Q: How does a binder grip a site where greasy aromatic and aliphatic side chains lie among charged ones? The target is the group 2 truncated hemoglobin GlbO from Actinomycetota, and the binder is a nanobody.

Target: MPSDPNSFYDAVGGADTFHRIVSRFYEQVADDEILRPLYPDDDMEGAETRLRMFLEQYWGGPRTYSDQRGHPRLRMRHNPFRIGPLERDAWLRCMHTAVAEIDGSTLDDEHRKALLDYLEMAAQSMMNSPF

Starting binder: EVQLVESGGGLVQAGGSLRLSCAASGFTLIPNLTTWYRQAPGKEREWVAAIFLGDITSYADSVKGRFTISRDNSKNTVYLQMNSLKPEDTAVYYCNVLRLKYFDDPVDYWGQGTQVTVSS

This is the structural model for those sequences.
């Protein structure tokens, strides 16, 4: 049982895997007609950094996001926006594509399912809860 | 309105037990990361235990085997069962929830804390 805070994170390849997923996700966001308008032109690198640090921490990696929250580099630079079904589905599409690029020797079926299940629940939670 | 309310703290003798609760309102604890922290006077806040999606749990070395974190989704509440308490466990215990809000905007919420005092 992965009760160790580093167990999932380490098991899936640690920082390298999360960098690959998040980088590939934001490459898609840059060209996505639904998601791209939600981000200021000059905040794409910041958005990538915030999401990567969060996901690393969520899955038992370094607690860097919590240690550095409030730092100007991590400050959100977009206005609040509503997330409806179109935005949720676009976000999930980009995430599914990014996760699919990680091969099974790095992200086995069990860990892949867990990651995708979380992403689906997170997207739904963001849509249902504007706070 | 989003709230986290800790309860269950108090004064207990060394070797005793307490159960802390963190009740959330205004949002659901799933799928978010819930963490207990504690802060003793004059010390920095330290991480104690976390409960992840799927009820996967993790503990600081200083509390392993003595503390158990759990979640009751029907009550939207996370618990910290603290057994074999020691004077060094004396602290204010805080509940923290970390989530995504705007696809790339992590946010966390903190309770006001509950005092645990362990007498020798």

A: It has to cover nonpolar surface without stranding charges away from water. Every structure and binding change here comes from computer prediction, not measurement. Numbering runs sequentially along each chain, not by an antibody scheme.

Q: The first trial changes the binder's leucine 100 to valine and phenylalanine 103 to glycine, both in CDR3. Is tighter binding predicted?

A: No, far weaker. Originally, Phe103 nestles among the target's Leu35, Leu38, Phe81, Ile83, Trp91 and Met126, and Leu100 meets target Leu51 and Phe54. Both replacements remove nonpolar bulk, a likely cause, but the variant cannot be placed reliably.

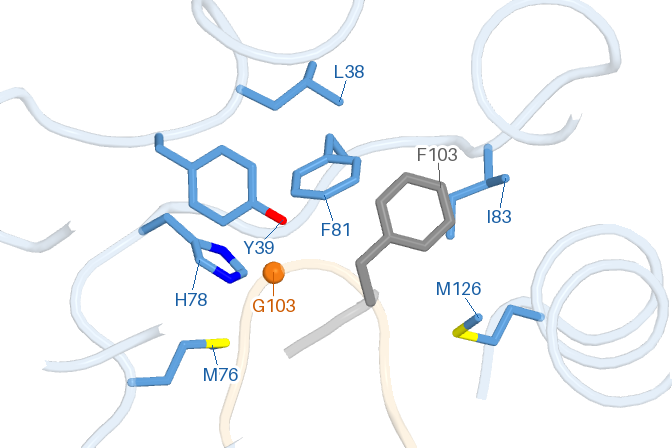
Phenylalanine 103 to glycine is overlaid on the earlier pose, with the old residue gray, the new orange, and target residues including Leu38, Phe81 and Ile83 blue. In every panel, a dashed line is a polar contact in that particular model; a bond that most other predictions lack is treated as absent in the text.

Q: Do leucine 33 to histidine in CDR1 and leucine 53 to glutamine in CDR2 leave predicted affinity intact?

A: No, it drops. His33 keeps target Tyr58 and adds a hydrogen bond to its backbone, but Gln53 leaves the target's Tyr118 and Met121 for Ala114 and Asp117. The lost hydrophobic contact may outweigh the new bond.

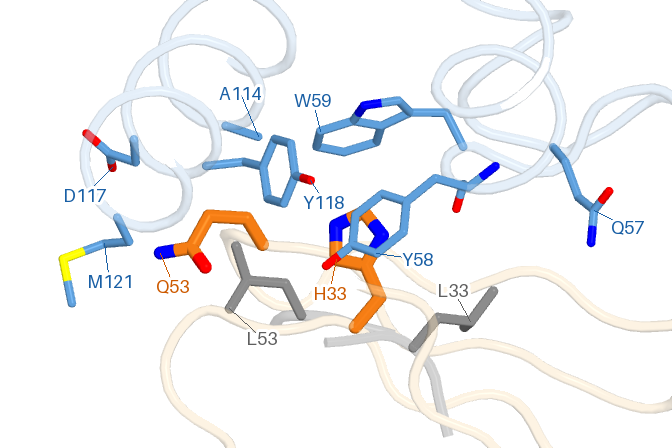
Leucine 33 to histidine and leucine 53 to glutamine appear with target Tyr58, Asp117, Tyr118 and Met121.

Q: How do leucine 98 to threonine and aspartate 108 to glutamine, in CDR3, affect the computed favourability of binding?

A: It goes down. The smaller Thr98 keeps target Phe54 but loses Gln57 and Tyr65, while neutral Gln108 gives up a salt bridge to target Arg69. Either loss could matter.

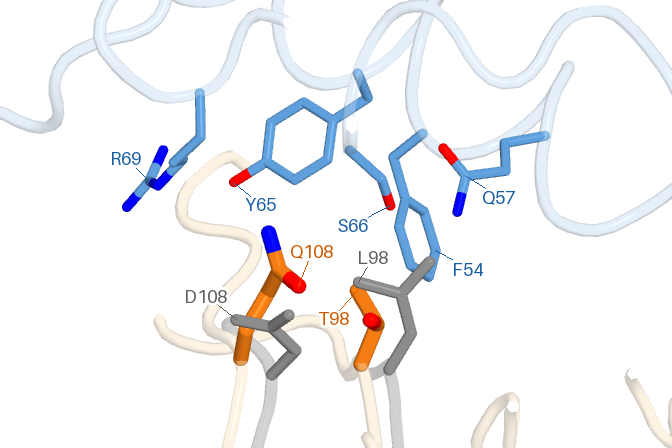
Leucine 98 to threonine and aspartate 108 to glutamine appear with target Phe54, Tyr65 and Arg69.

Q: Is the binder predicted to improve with isoleucine 30 to leucine, in CDR1?

A: It appears not; little changes. Leu30 settles against target Met121, which isoleucine only grazes, without evident benefit. The starting design remains the running best.

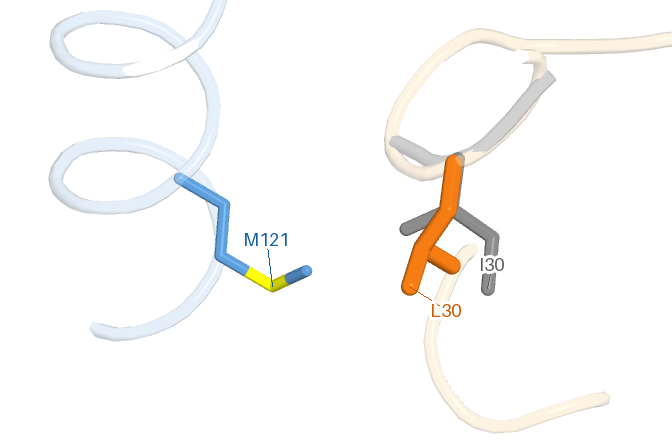
Isoleucine 30 to leucine is shown beside target Met121.

Q: Would you class leucine 100 to lysine with proline 106 to methionine, in CDR3, as enhancing, reducing or neutral for predicted affinity?

A: Strongly reducing. Lys100 brings a charge against the target's Phe54, Trp91 and Met126, which is probably costly. Met106 keeps proline's contacts and adds target Leu51, but the binder shifts, so the blame cannot be assigned.

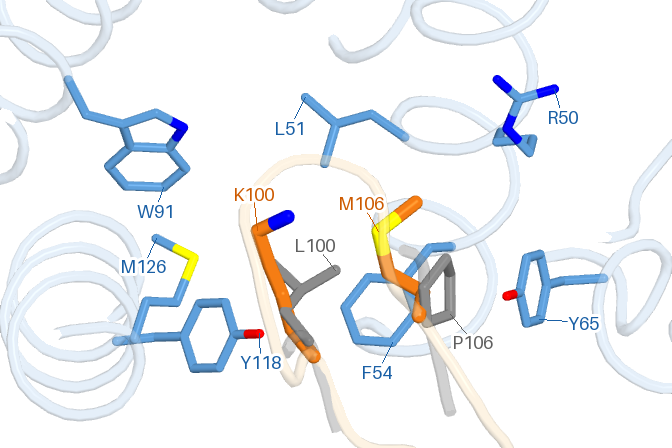
Leucine 100 to lysine and proline 106 to methionine appear with target Phe54, Tyr65 and Trp91.

Q: Do proline 31 to threonine in CDR1 and phenylalanine 103 to arginine sacrifice modelled binding strength?

A: Yes, a great deal, and no dependable pose emerges. Pro31 normally rests on target Tyr118 and Met121, and charged arginine seems ill suited to the largely greasy pocket that holds the binder's Phe103.

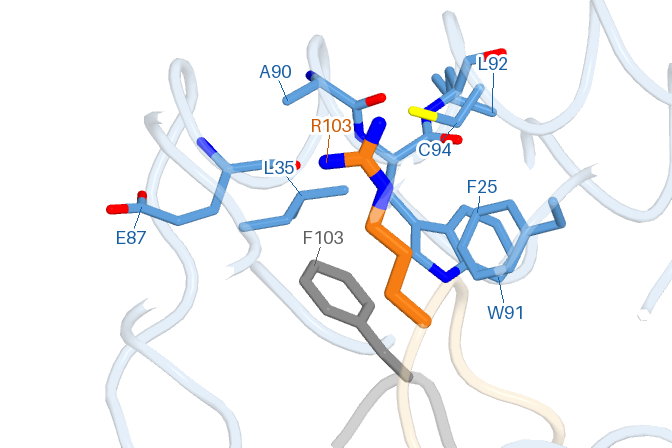
Phenylalanine 103 to arginine is overlaid on the earlier pose among target Leu35, Glu87 and Trp91.

Q: With asparagine 32 to serine in CDR1 and proline 106 to leucine, is binding expected to be tighter than the running best's?

A: No, less tight. Either residue at 32 only brushes target Tyr58. Leu106 loses contact with target Arg50 and the backbone hydrogen bond to target Tyr65, while the binder's Pro31 loses its bond to Tyr58. Those losses may explain the decline.

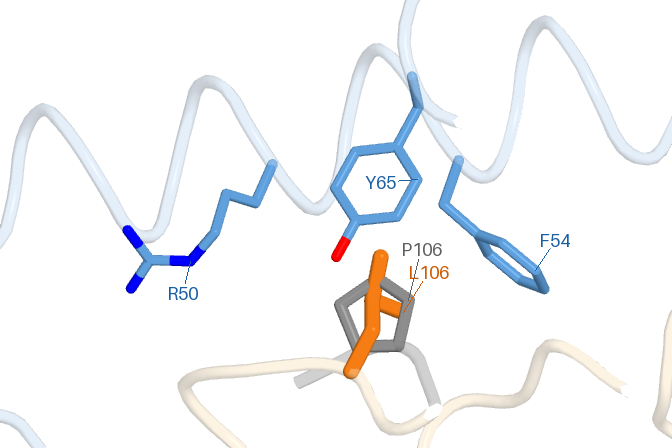
Proline 106 to leucine is shown with target Arg50, Phe54 and Tyr65.

Q: Does phenylalanine 52 to arginine, in CDR2, leave predicted affinity intact?

A: It actually increases, making this the running best. Arg52 still lies against target Tyr58 and also donates a hydrogen bond to its backbone, which phenylalanine's ring cannot do. The backbone of the binder's Leu53 bonds to Tyr58 too. This polar pairing plausibly helps, though other contacts also change.

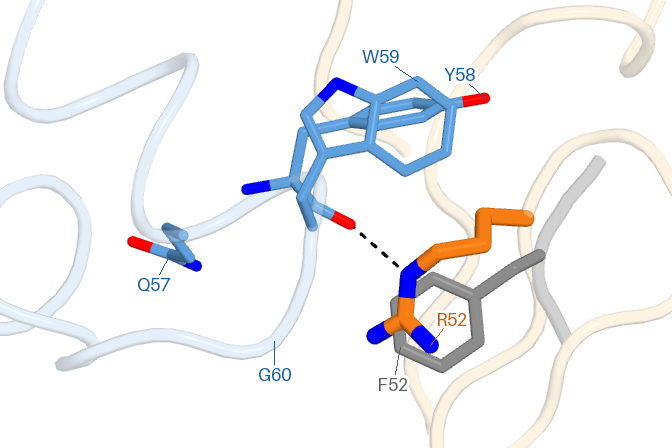
Phenylalanine 52 to arginine is shown with target Tyr58, Trp59 and Gly60.

Q: With Arg52 carried forward, what do asparagine 32 to isoleucine and leucine 100 to phenylalanine do to the computed favourability of binding?

A: It falls sharply. Ile32 stays peripheral, while Phe100 trades the target's Trp91 for Leu51 and Ala122. The binder moves, and its Pro31 loses hold of target Tyr58 and Met121. The ring may be too bulky here.

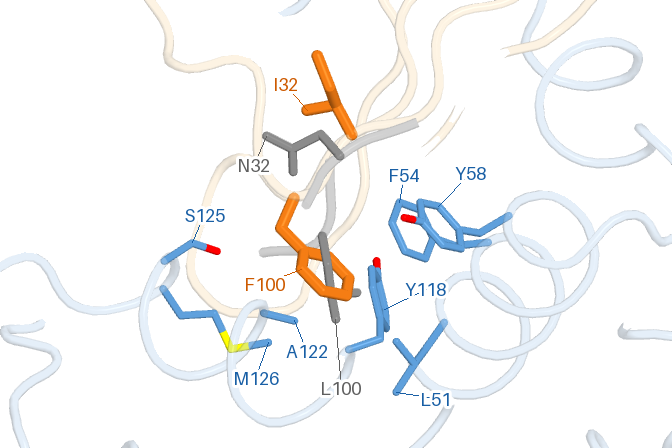
Asparagine 32 to isoleucine and leucine 100 to phenylalanine appear with target Phe54, Tyr58 and Met126.

Q: Does lysine 101 to glycine, in CDR3, improve predicted binding?

A: Apparently not; it stays level, and the replacement is dropped. Lysine's hydrogen bond to the backbone of target Pro130 disappears. So does the bond from binder Arg52 to target Tyr58, suggesting that this bond alone does not explain arginine's advantage.

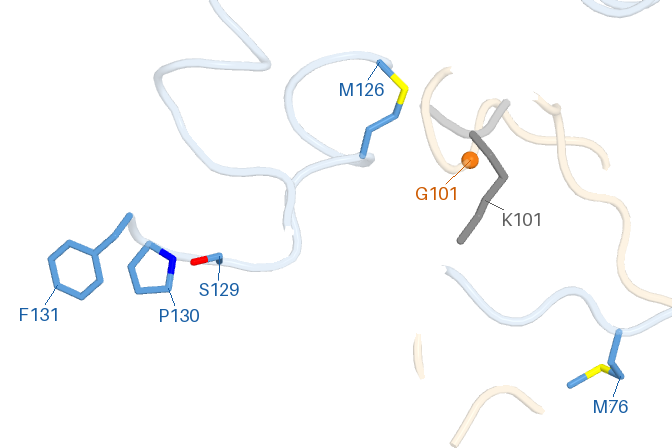
Lysine 101 to glycine is shown with target Met126, Ser129 and Pro130.

Q: How would you classify arginine 52 to leucine with leucine 98 to alanine?

A: As affinity-reducing, by prediction. Leu52 touches target Tyr58 and Trp59 but has no side-chain hydrogen bond to offer, and Ala98 no longer reaches target Tyr65. Both may contribute.

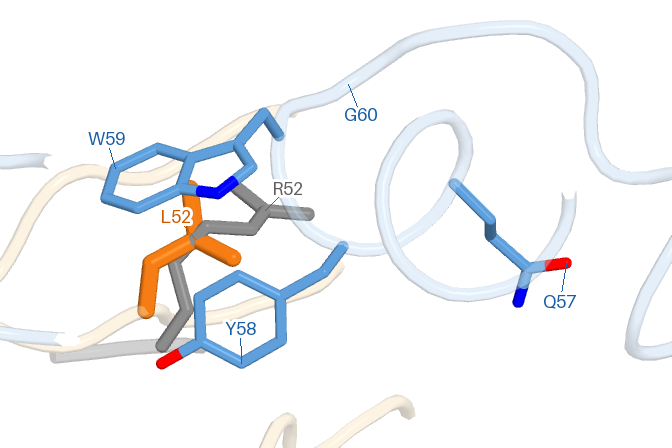
Arginine 52 to leucine is shown with target Tyr58 and Trp59.

Q: Is predicted strength sacrificed by asparagine 32 to aspartate with tyrosine 102 to arginine, in CDR3?

A: No, it improves, and both enter the running best. Asp32 scarcely meets the target. Tyr102 lies among target residues including Ile83, Arg88 and Trp91, whereas Arg102, in a shifted pose, lies along target Pro80, Phe81 and Phe131. Arginine can pair well with aromatic rings, and binder Leu100 regains target Leu51, but this trial isolates neither replacement.

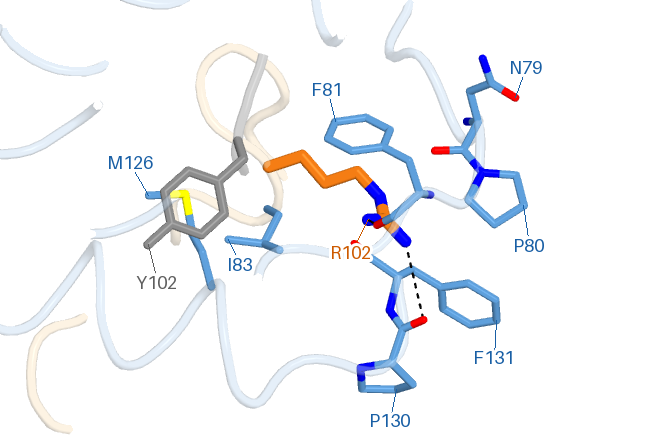
Tyrosine 102 to arginine is shown with target Pro80, Phe81 and Phe131.

Q: Should proline 31 to leucine with leucine 100 to threonine give tighter modelled binding than the running best?

A: No, weaker. Leu31 keeps the backbone bond to target Tyr58 but loses Tyr118. Thr100 retains target Phe54 while losing Leu51, Trp91 and Met126, so a small polar side chain probably underfills this hollow.

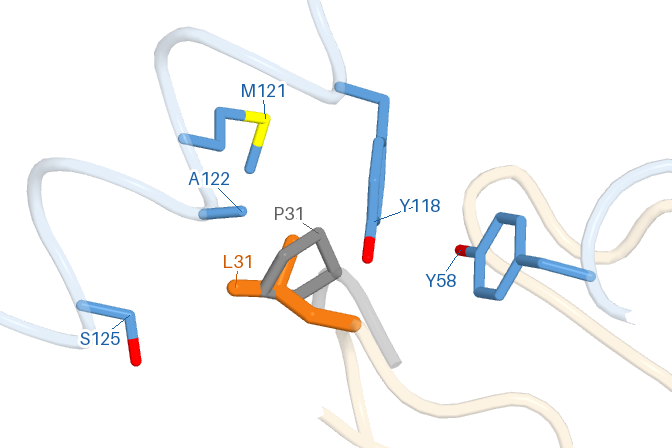
Proline 31 to leucine is shown with target Tyr58, Tyr118 and Met121.

Q: Is predicted affinity intact after proline 31 to isoleucine and arginine 102 to tyrosine?

A: Yes, it is about the same, and neither is kept. Ile31 preserves the backbone bond and swaps target Tyr118 for Ala122. Tyr102 now lies on target Pro80 and Phe81 as arginine does, so that surface seems to accept either.

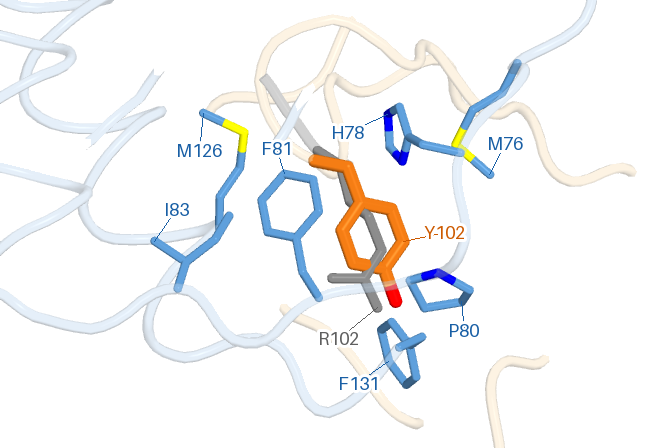
Arginine 102 to tyrosine is shown with target His78, Pro80 and Phe81.

Q: How does the computed favourability of binding respond to aspartate 32 to asparagine and lysine 101 to isoleucine?

A: It is essentially unaffected, so the running best stands. Both positions only skim the target, before and after. The salt bridge from binder Asp108 to target Arg69 is lost without apparent cost.

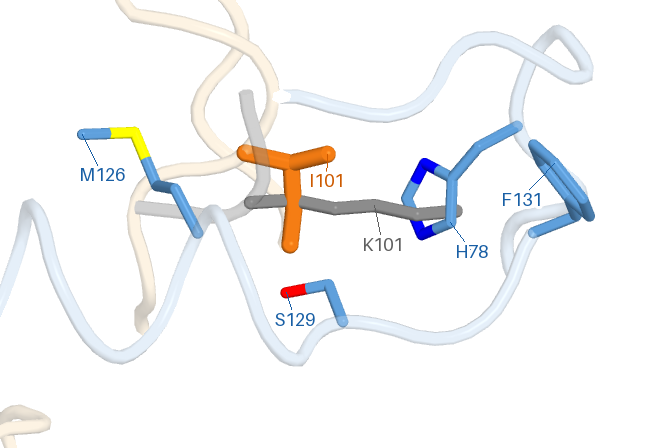
Lysine 101 to isoleucine is shown with target Met126 and Phe131.

Q: Is the binder improved by serine 58 to aspartate, in CDR2, and proline 106 to alanine?

A: The prediction suggests so, and both join the running best. Binder position 58 remains at the fringe. Ala106 keeps target Phe54 and Tyr65 and adds a backbone hydrogen bond to target Arg69, while binder Asp105 gains a bond to Tyr65. Removing proline's ring may let the loop settle, though Asp58 could share the credit.

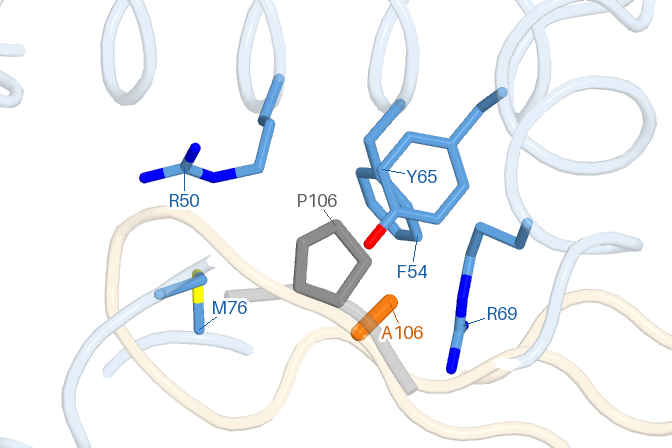
Proline 106 to alanine is shown with target Phe54, Tyr65 and Arg69.

Q: Is aspartate 108 to glutamate predicted to be affinity-enhancing, affinity-reducing or neutral?

A: Neutral, so it is not kept. The longer Glu108 restores a salt bridge to target Arg69, which Asp108 now hardly reaches. The cost of shedding water may cancel the attraction.

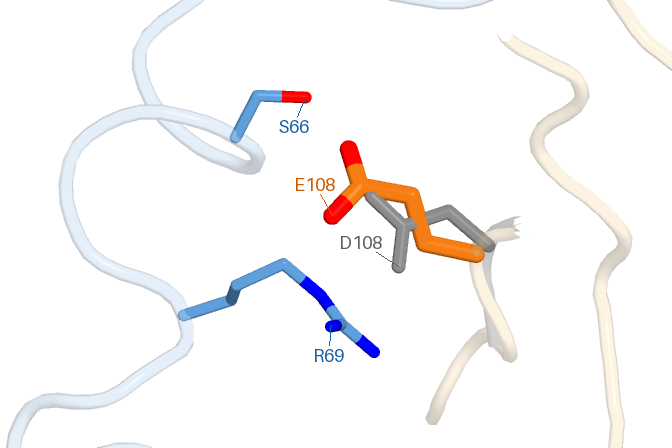
Aspartate 108 to glutamate is shown with target Ser66 and Arg69.

Q: Which design is best overall?

A: The one carrying Asp32, Arg52, Asp58, Arg102 and Ala106. Its interface is confidently modelled, and its predicted binding is far better than the starting design's.

Final binder: EVQLVESGGGLVQAGGSLRLSCAASGFTLIPDLTTWYRQAPGKEREWVAAIRLGDITDYADSVKGRFTISRDNSKNTVYLQMNSLKPEDTAVYYCNVLRLKRFDDAVDYWGQGTQVTVSS

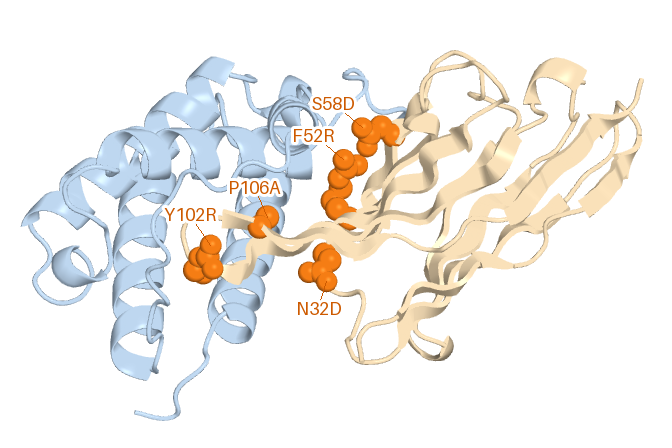
The final complex shows the target in pale blue and the binder in pale orange, with side chains that differ from the start as orange spheres.

Q: What does this target want from a binder?

A: The predictions favor a hydrophobic CDR3 core: Phe103 in the pocket around target Phe81 and Trp91, Leu100 against target Leu51 and Phe54, and Leu98 reaching target Tyr65. Every variant that alters this core fares worse, although each carries a second replacement.

Around target Tyr58, they favor hydrogen bonding alongside close packing. Binder Arg52 is the only gain traced to a single replacement, and nonpolar residues at binder positions 31 and 53 cover the nearby target Tyr118 and Met121. At binder position 106, a small residue with backbone bonds to target Tyr65 and Arg69 looks best, while position 102 seems to take arginine or tyrosine.

They argue against glycine or arginine at binder position 103, a smaller, bulkier or charged residue at 100, shortening 98, and long side chains at 106. An added contact at the edge, even a salt bridge from position 108, brings no predicted gain in affinity.